Swapping residues in an antibody Fv against a ChsH2 OB-fold protein

The target is the ChsH2 C-terminal OB-fold domain-containing protein from Alphaproteobacteria: MNQDLTGELPHLVLSEDGSYYLQGGHNEASGKYVFPLMGGDKEFFQPVPLKREGTIWSFTVQRFRPKTPPYAGPDDFVPYLVAYVDLPGQLKVEARLVDIEEDDVEIGLPVELTVIPDITGEPGSVMHAFRPIETRAA

The starting Fv, numbered sequentially along each chain: VH: EVQLLESGGDLIQPGGSLRLSCAASGVTISKYPMSWVRQAPGKGLEWVSIIAQDGKTLYADSVKGRFTISRDNSKNTLYLQMHSLRAEDTAVYYCARDVLVWGMDVWGKGTTVTVSS VL: DIVMTQSPSFLSASVGDRVTITCRASQGLSTDLAWYQQKPGKAPKLLIQAAKRLQSGVPSRFSGSGSGTEFTLTISSLQPEDFATYYCQQTYKIRYTFGQGTKVEIK

Predicted starting complex, target first:
């Protein structure tokens, strides 16, 4: 995932119907999924689209500026949410969780794939994230 | 400052071919999806085609099979190769930096294609 | 394809008026909607991304709201330079579709 911080979308794949998805890996013999599909895993896992929707399995708040000196990022750090999102029948994926306040986050909350600006990349660069799914009226 | 400049628009007969160019400065176009959008005289905007960072392409149904989007990263230039042109392809063609969910944040000035007998 | 319907198609208003343009989508978009301004003879200019996020350099009299299937662009106090056509665009699916446009004339 190190390349994702440069403003590229290495695992975001455009489909023919105009939707996009995260590309993971699947091993049919073991039934296991991986994300991202990188390095040696490419020899054992076939590329597969991951589901765009899931539920929050766990989350945390990144409250502190990274400690690696010298810090090259923005001077004004803003806390942000990170979640493990359970994609049913596949795996749990780590990503930023957006469009929700910390106090409103609950385990099991339905979420969907989106993109957000990548603050570590060039202006206009994006990275993947998850956001709450709006409930449709019955 | 990011700038996009289209060229190659012309008056051409039905069935003809034309290649549009979009020269970019202040941005490395291989790092972003790039789109073509057209606007017929007096009409609204119509998305035409996109090329993603990894080179994958999509086309509007109205142009699929006739138009090809491509780029030359060494020249930082986007292209739209048009074949089998029809009267309904008459439009101003814009290239744009496409930021997906976040919209198209940089547009060129446009180049005019007129398809007429 | 996701159909985008703008209303009104045309409006005429005085300098200083509050102007509201509505965009309706044929399916839910969450907040994946952009607004563009296009002046005669010029390229479109991105005004608002993600339904409500104002682009840098866009005057604060412009604002956006909405989610799901209904979205609104508001100009709080119309200025002479706001004479233009406004387009919404769904950004939910990459086969993008635009509203038909709203032409704003200033009396």
């Amino acid at each position: 995932m190190n390349q994702d911080l440069t403003g590229e979308l290495p695992h975001l794949v455009l489909s023919e119907d105009g939707s996009y998805y995260l590309q993971g890996g699947h091993n049919e013999a073991s039934g296991k999924y991986v994300f991202p599909l990188m390095g040696g895993d490419k020899e054992f896992f076939q590329p597969v689209p991951l589901k765009r929707e899931g539920t929050i399995w766990s989350f945390t708040v990144q409250r502190f500026r990274p400690k690696t000196p010298p810090y090259a990022g923005p001077d004004d750090f803003v806390p942000y949410l990170v979640a493990y999102v359970d994609l049913p029948g596949q795996l749990k994926v780590e990503a930023r969780l957006v469009d929700i306040e910390e106090d409103d986050v609950e385990i099991g909350l339905p979420v969907e794939l989106t993109v957000i600006p990548d603050i570590t990349g060039e202006p206009g660069s994006v990275m993947h994230a998850f956001r709450p799914i709006e409930t449709r009226a019955a | 400052e990011v700038q996009l400049l289209e060229s190659g628009g012309d008056l051409i007969q039905p069935g003809g071919s034309l290649r549009l160019s979009c020269a970019a400065s202040g941005v490395t176009i291989s790092k972003y999806p790039m789109s073509w959008v057209r606007q017929a005289p007096g009409k609204g905007l119509e998305w035409v085609s996109i090329i993603a960072q990894d080179g994958k392409t999509l086309y509007a149904d109205s142009v699929k099979g006739r138009f090809t989007i491509s780029r030359d990263n060494s020249k930082n230039t986007l292209y739209l190769q048009m074949h089998s042109l029809r009267a309904e392809d008459t439009a101003v063609y814009y290239c744009a930096r496409d930021v997906l969910v976040w919209g198209m944040d940089v547009w060129g000035k446009g180049t005019t294609v007129t398809v007429s007998s | 394809d996701i159909v985008m319907t703008q209303s009104p198609s045309f409006l005429s208003a005085s300098v200083g008026d509050r102007v509201t343009i509505t965009c309706r989508a044929s399916q839910g978009l969450s907040t994946d909607l952009a607004w563009y301004q296009q002046k005669p003879g010029k390229a479109p200019k991105l005004l608002i991304q993600a339904a409500k996020r104002l682009q840098s350099g866009v005057p604060s009299r412009f604002s956006g709201s909405g989610s799901g299937t209904e979205f609104t662009l508001t100009i709080s106090s119309l200025q002479p330079e706001d004479f233009a056509t406004y387009y919404c665009q769904q950004t939910y699916k990459i086969r993008y579709t635009f509203g038909q446009g709203t032409k704003v004339e200033i009396k």

All structures and binding outcomes here are computed predictions, and none has been measured.

Problem: What does VH Leu58Ile, in CDR-H2, do to the starting design?

Solution: It is predicted to weaken binding greatly. VH Leu58 rests against target Leu14 and Glu16, whereas the variant cannot be placed reliably. Isoleucine is equally large but branches nearer the backbone, so shape probably matters here.

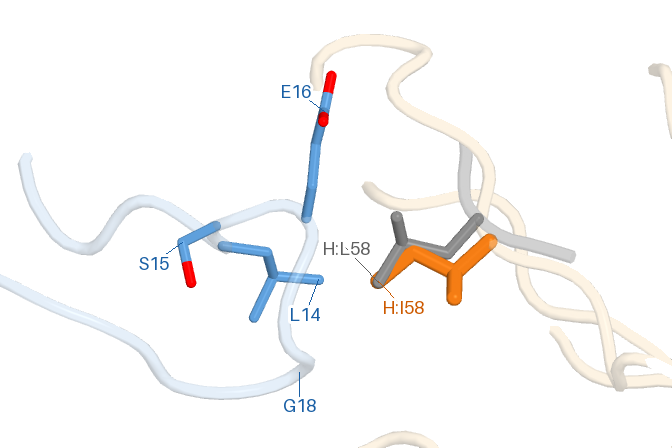
VH Leu58Ile, with the old side chain gray, the new one orange, and target Leu14, Ser15, Glu16 and Gly18 blue. Here and below, any dashes link polar atoms that lie close in one sampled model; the text counts only contacts that most of the models share.

Problem: How does VH Leu58Gly/VL Ile94Val compare with the start?

Solution: Predicted affinity is lower. Glycine gives up the VH Leu58 contacts. In CDR-L3, VL Val94 still meets target Leu14 and Gly18 but no longer reaches Tyr20. Both swaps remove nonpolar surface, and their effects cannot be separated.

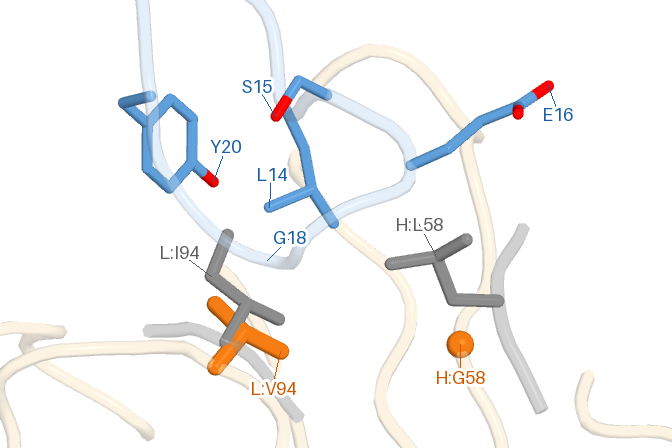
VH Leu58Gly/VL Ile94Val near target Leu14, Glu16, Gly18 and Tyr20.

Problem: What about VH Leu58Val/Leu100Val?

Solution: This variant is expected to be a much weaker binder than the start. Its placement is too uncertain to read contacts from. VH Leu100, in CDR-H3, only grazes target Leu9 and Leu12, so suspicion falls on the early-branching valine at VH 58, though neither swap is isolated.

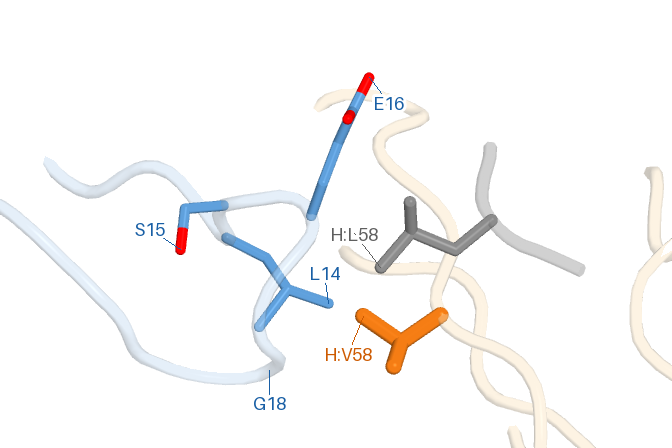
VH Leu58Val near target Leu14, Ser15, Glu16 and Gly18.

Problem: How does VL Thr31Ser/Tyr92His, in CDR-L1 and CDR-L3, fare?

Solution: It is a poorer predicted binder than the start. Both new residues still brush target Arg131, but faint contacts with target Asp99, Tyr20 and Glu112 disappear. Such marginal changes do not clearly explain the result.

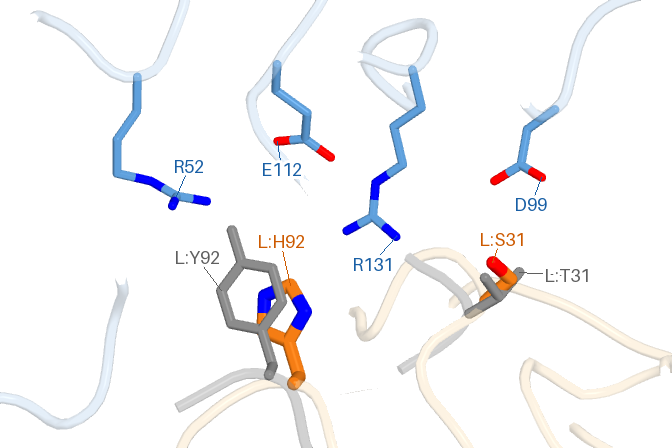
VL Thr31Ser/Tyr92His near target Arg52, Asp99, Glu112 and Arg131.

Problem: What follows from VH Trp102Val/VL Arg95His, in the two CDR3 loops?

Solution: The pair is predicted to weaken binding. VH Trp102 lies against target Ile116 and Pro117 and hydrogen-bonds to the Val115 backbone. VL Arg95 bonds to the backbone of target Glu16 and touches Asp17. Neither replacement holds a contact, probably for lack of reach.

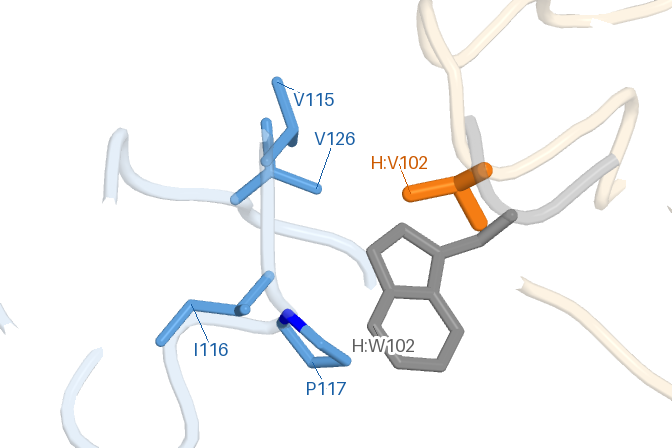
VH Trp102Val near target Val115, Ile116, Pro117 and Val126.

Problem: How does CDR-H3 take VH Arg97Tyr/Leu100Phe?

Solution: Predicted affinity falls far below that of the start. The original residues only skim the target, VH Arg97 at Pro123 and Gly124. Two new rings might disturb the loop, but without a dependable model of the complex the cause stays open.

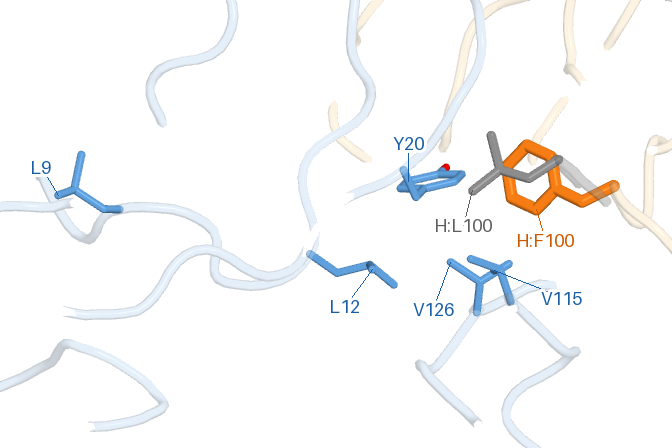
VH Leu100Phe near target Leu9, Leu12, Tyr20, Val115 and Val126.

Problem: What is the effect of VL Asp32His, in CDR-L1?

Solution: It is expected to make a far weaker binder. VL Asp32 forms a salt bridge with target Arg131, and the variant has no trustworthy placement. Histidine lacks the negative charge, suggesting that this pairing anchors the loop.

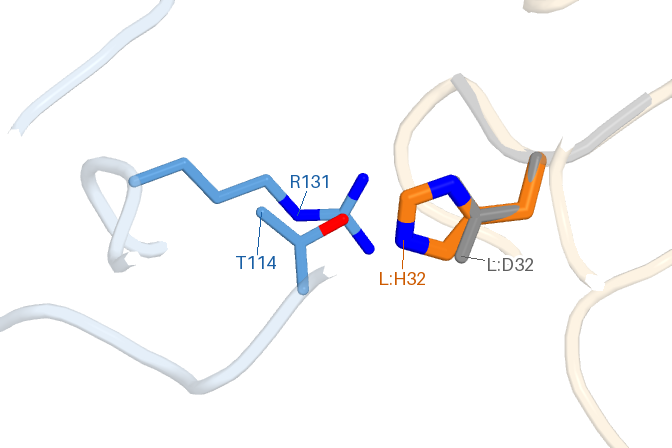
VL Asp32His, laid onto the earlier design's pose, near target Thr114 and Arg131.

Problem: What happens with VL Ile94Ala?

Solution: It is predicted to strengthen binding and becomes the best design so far. Alanine loses target Tyr20 but keeps Leu14 and the backbone hydrogen bond with Gly18. VH Ala52 now meets target Leu14, and VH Lys56 gains a salt bridge with Glu16, although two hydrogen bonds to the target backbone go. The smaller side chain may let neighboring loops settle more favorably.

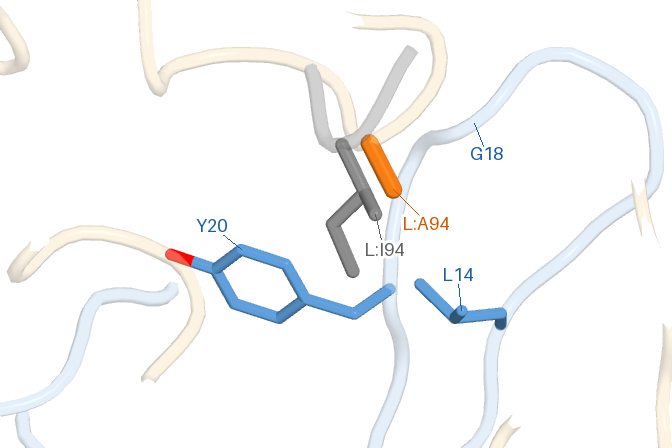
VL Ile94Ala near target Leu14, Gly18 and Tyr20.

Problem: With VL Ala94 carried forward, how does VL Thr31Ser/Asp32Tyr do?

Solution: Predicted affinity is much lower. VL Ser31 holds no contact, while VL Tyr32 hydrogen-bonds to target Thr114 and leans on Arg131 without a salt bridge. As with histidine, the missing charge is the likely cause, though the serine may contribute.

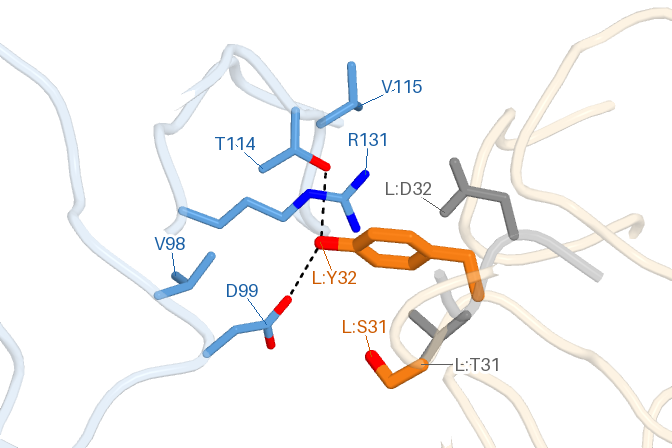
VL Thr31Ser/Asp32Tyr near target Asp99, Thr114 and Arg131.

Problem: What does VH Trp102Leu/VL Gly28Leu do?

Solution: It is a better predicted binder, and both swaps join the best design so far. VH Leu102 gives up the hydrogen bond to target Val115 but still covers Val115, Ile116 and Pro117, and adds Val126, a nonpolar patch suited to leucine. In CDR-L1, VL Leu28 reaches target Glu134 and Arg136, where glycine made no lasting contact. Either swap could account for the gain.

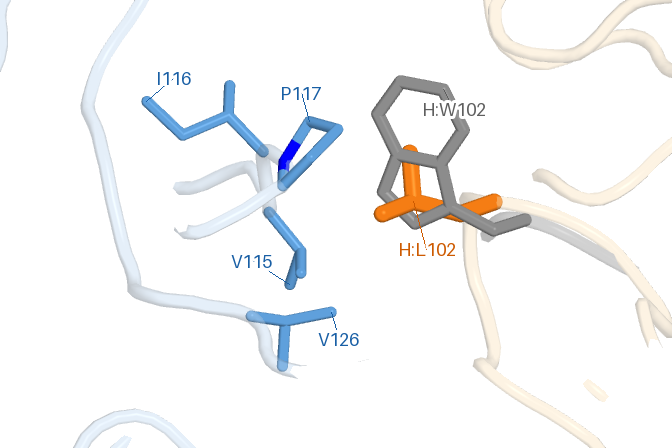
VH Trp102Leu near target Val115, Ile116, Pro117 and Val126.

Problem: What does VH Tyr32Phe, in CDR-H1, change?

Solution: Predicted affinity is about the same, and the tyrosine stays. The ring still sits on target Gly124 and now touches Glu122, so the hydroxyl appears dispensable in this design.

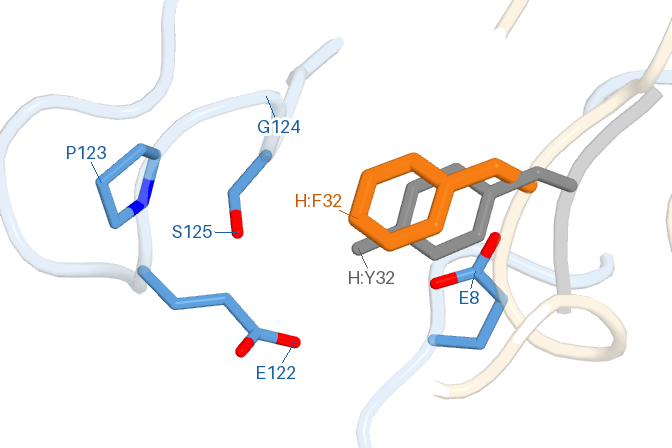
VH Tyr32Phe near target Glu122, Pro123 and Gly124.

Problem: How does VL Thr31Glu fare?

Solution: It is expected to bind more weakly than the best design so far. Threonine only grazes target Asp99 and Arg131, whereas glutamate puts a negative charge near Asp99, probably causing repulsion. Salt bridges from VH Lys31 to target Glu8 and from VH Lys56 to target Glu16 also vanish.

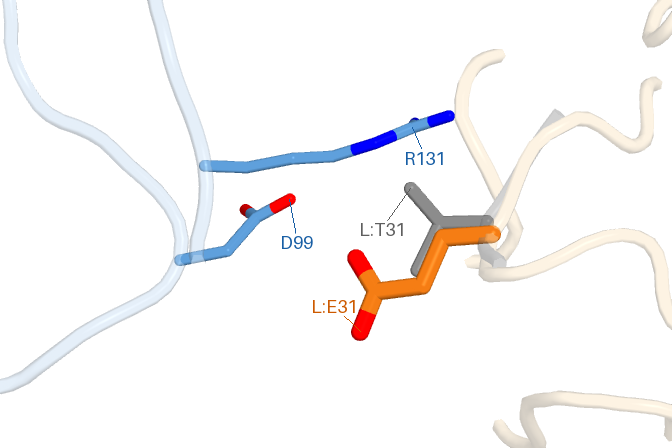
VL Thr31Glu near target Asp99 and Arg131.

Problem: What comes of VH Leu100Tyr/VL Arg53Met?

Solution: Predicted affinity is higher, and both swaps are kept. VH Leu100 touches only target Leu9, while tyrosine spans Leu9, Leu12, Tyr20, Val115 and Val126. In CDR-L2, VL Met53 meets target Pro117 just as arginine does. Filling the hydrophobic hollow is the likelier reason, though it is not isolated. If so, the earlier trouble with phenylalanine may reflect its partner swap or missing hydroxyl.

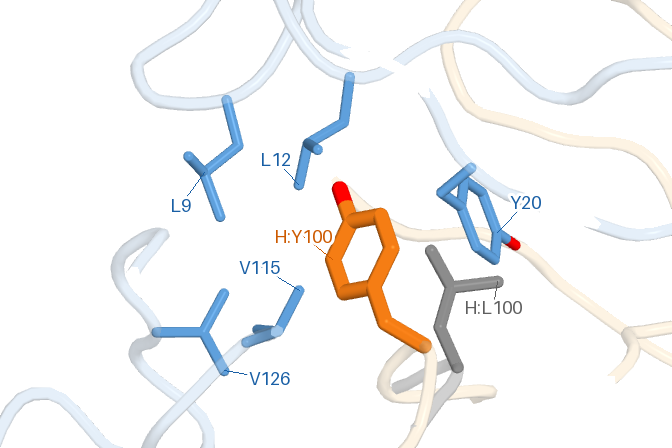
VH Leu100Tyr near target Leu9, Leu12, Tyr20, Val115 and Val126.

Problem: How does VH Gly55Pro/Leu102Val compare with the best design so far?

Solution: It is a poorer predicted binder. Valine again seems too short, losing target Val115, Ile116 and Pro117. VH 55 makes no lasting target contact with either residue, though proline could strain CDR-H2.

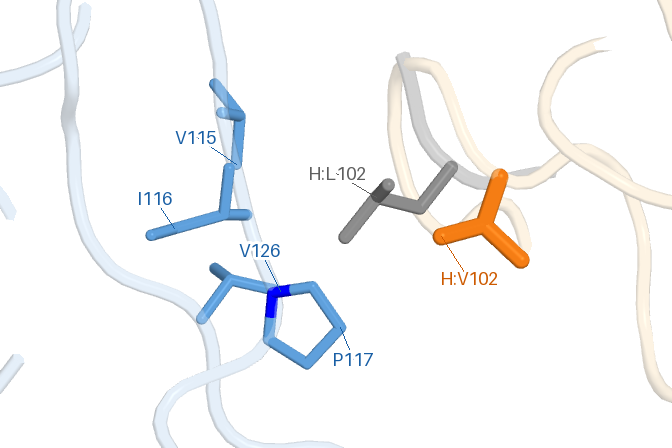
VH Leu102Val near target Val115, Ile116, Pro117 and Val126.

Problem: What about VH Leu102Trp/VL Ala94Leu?

Solution: The pair is predicted to weaken binding sharply. Tryptophan touches the same target residues as leucine, and VL Leu94 adds target Tyr20. However, VH Lys56 loses its salt bridge to target Glu16, VL Met53 leaves target Pro117, and VL Lys93 loses a hydrogen bond to target Ser19. The added bulk at either site may displace neighboring contacts.

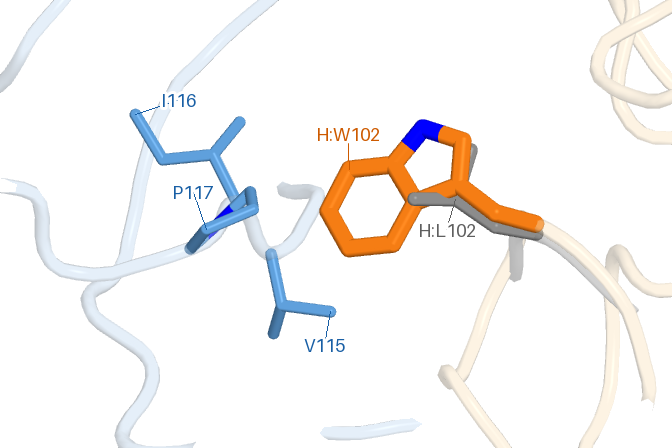
VH Leu102Trp near target Val115, Ile116 and Pro117, with the old binder laid onto the new pose.

Problem: What is the effect of VH Leu102Gly/VL Ser30Asp?

Solution: Predicted affinity is far lower. Glycine leaves the patch at target Val115 to Pro117 uncovered. In CDR-L1, VL Asp30 turns serine's hydrogen bond with target Arg131 into a salt bridge, but lies near the acidic target residues Asp99, Glu112 and Glu134. Lost packing and repulsion may both contribute.

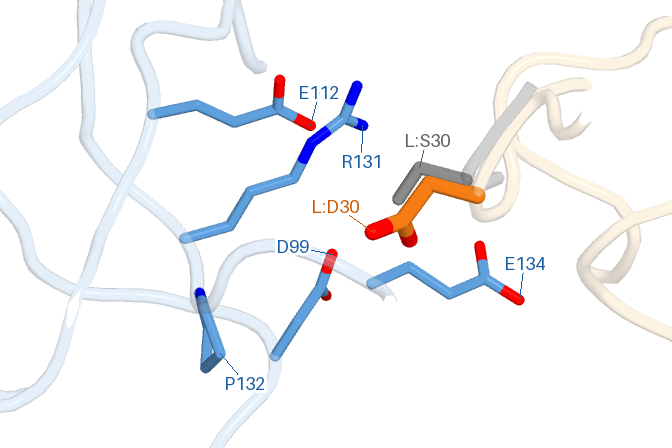
VL Ser30Asp near target Asp99, Glu112, Arg131 and Glu134.

The best design overall carries VH Leu100Tyr/Trp102Leu and VL Gly28Leu/Arg53Met/Ile94Ala. It is expected to be a far stronger binder than the start, and its interface is modelled with confidence.

Its sequence is: VH: EVQLLESGGDLIQPGGSLRLSCAASGVTISKYPMSWVRQAPGKGLEWVSIIAQDGKTLYADSVKGRFTISRDNSKNTLYLQMHSLRAEDTAVYYCARDVYVLGMDVWGKGTTVTVSS VL: DIVMTQSPSFLSASVGDRVTITCRASQLLSTDLAWYQQKPGKAPKLLIQAAKMLQSGVPSRFSGSGSGTEFTLTISSLQPEDFATYYCQQTYKARYTFGQGTKVEIK

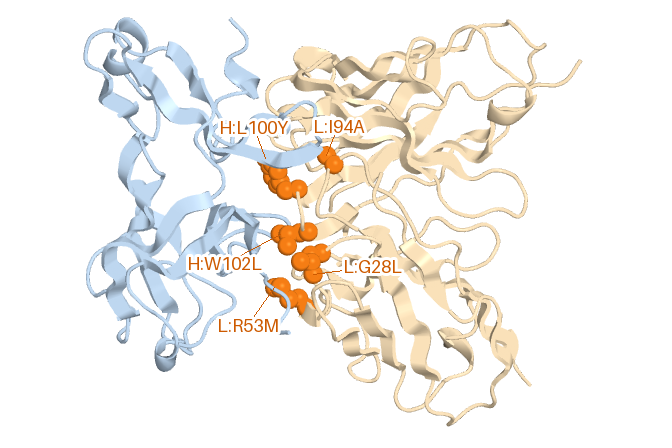
The final complex, with the target pale blue, the binder pale orange, and side chains that differ from the start as orange spheres.

For this target, the predictions favor well-fitted nonpolar side chains: leucine at VH 58 against target Leu14 and Glu16, tyrosine at VH 100 in the hollow around target Leu12 and Tyr20, and leucine at VH 102 over target Val115 to Pro117. VL 94 does best as a small alanine that keeps the backbone bond to target Gly18. VL Leu28 and Met53 belong to favored pairs, with their separate worth untested.

Among charged contacts, the predictions favor VL Asp32 opposite target Arg131 and VH Lys56 opposite target Glu16. They argue against isoleucine, valine or glycine at VH 58, short side chains at VH 102, bulk at VL 94, and extra negative charge at VL 30 or 31, where acidic target residues flank Arg131.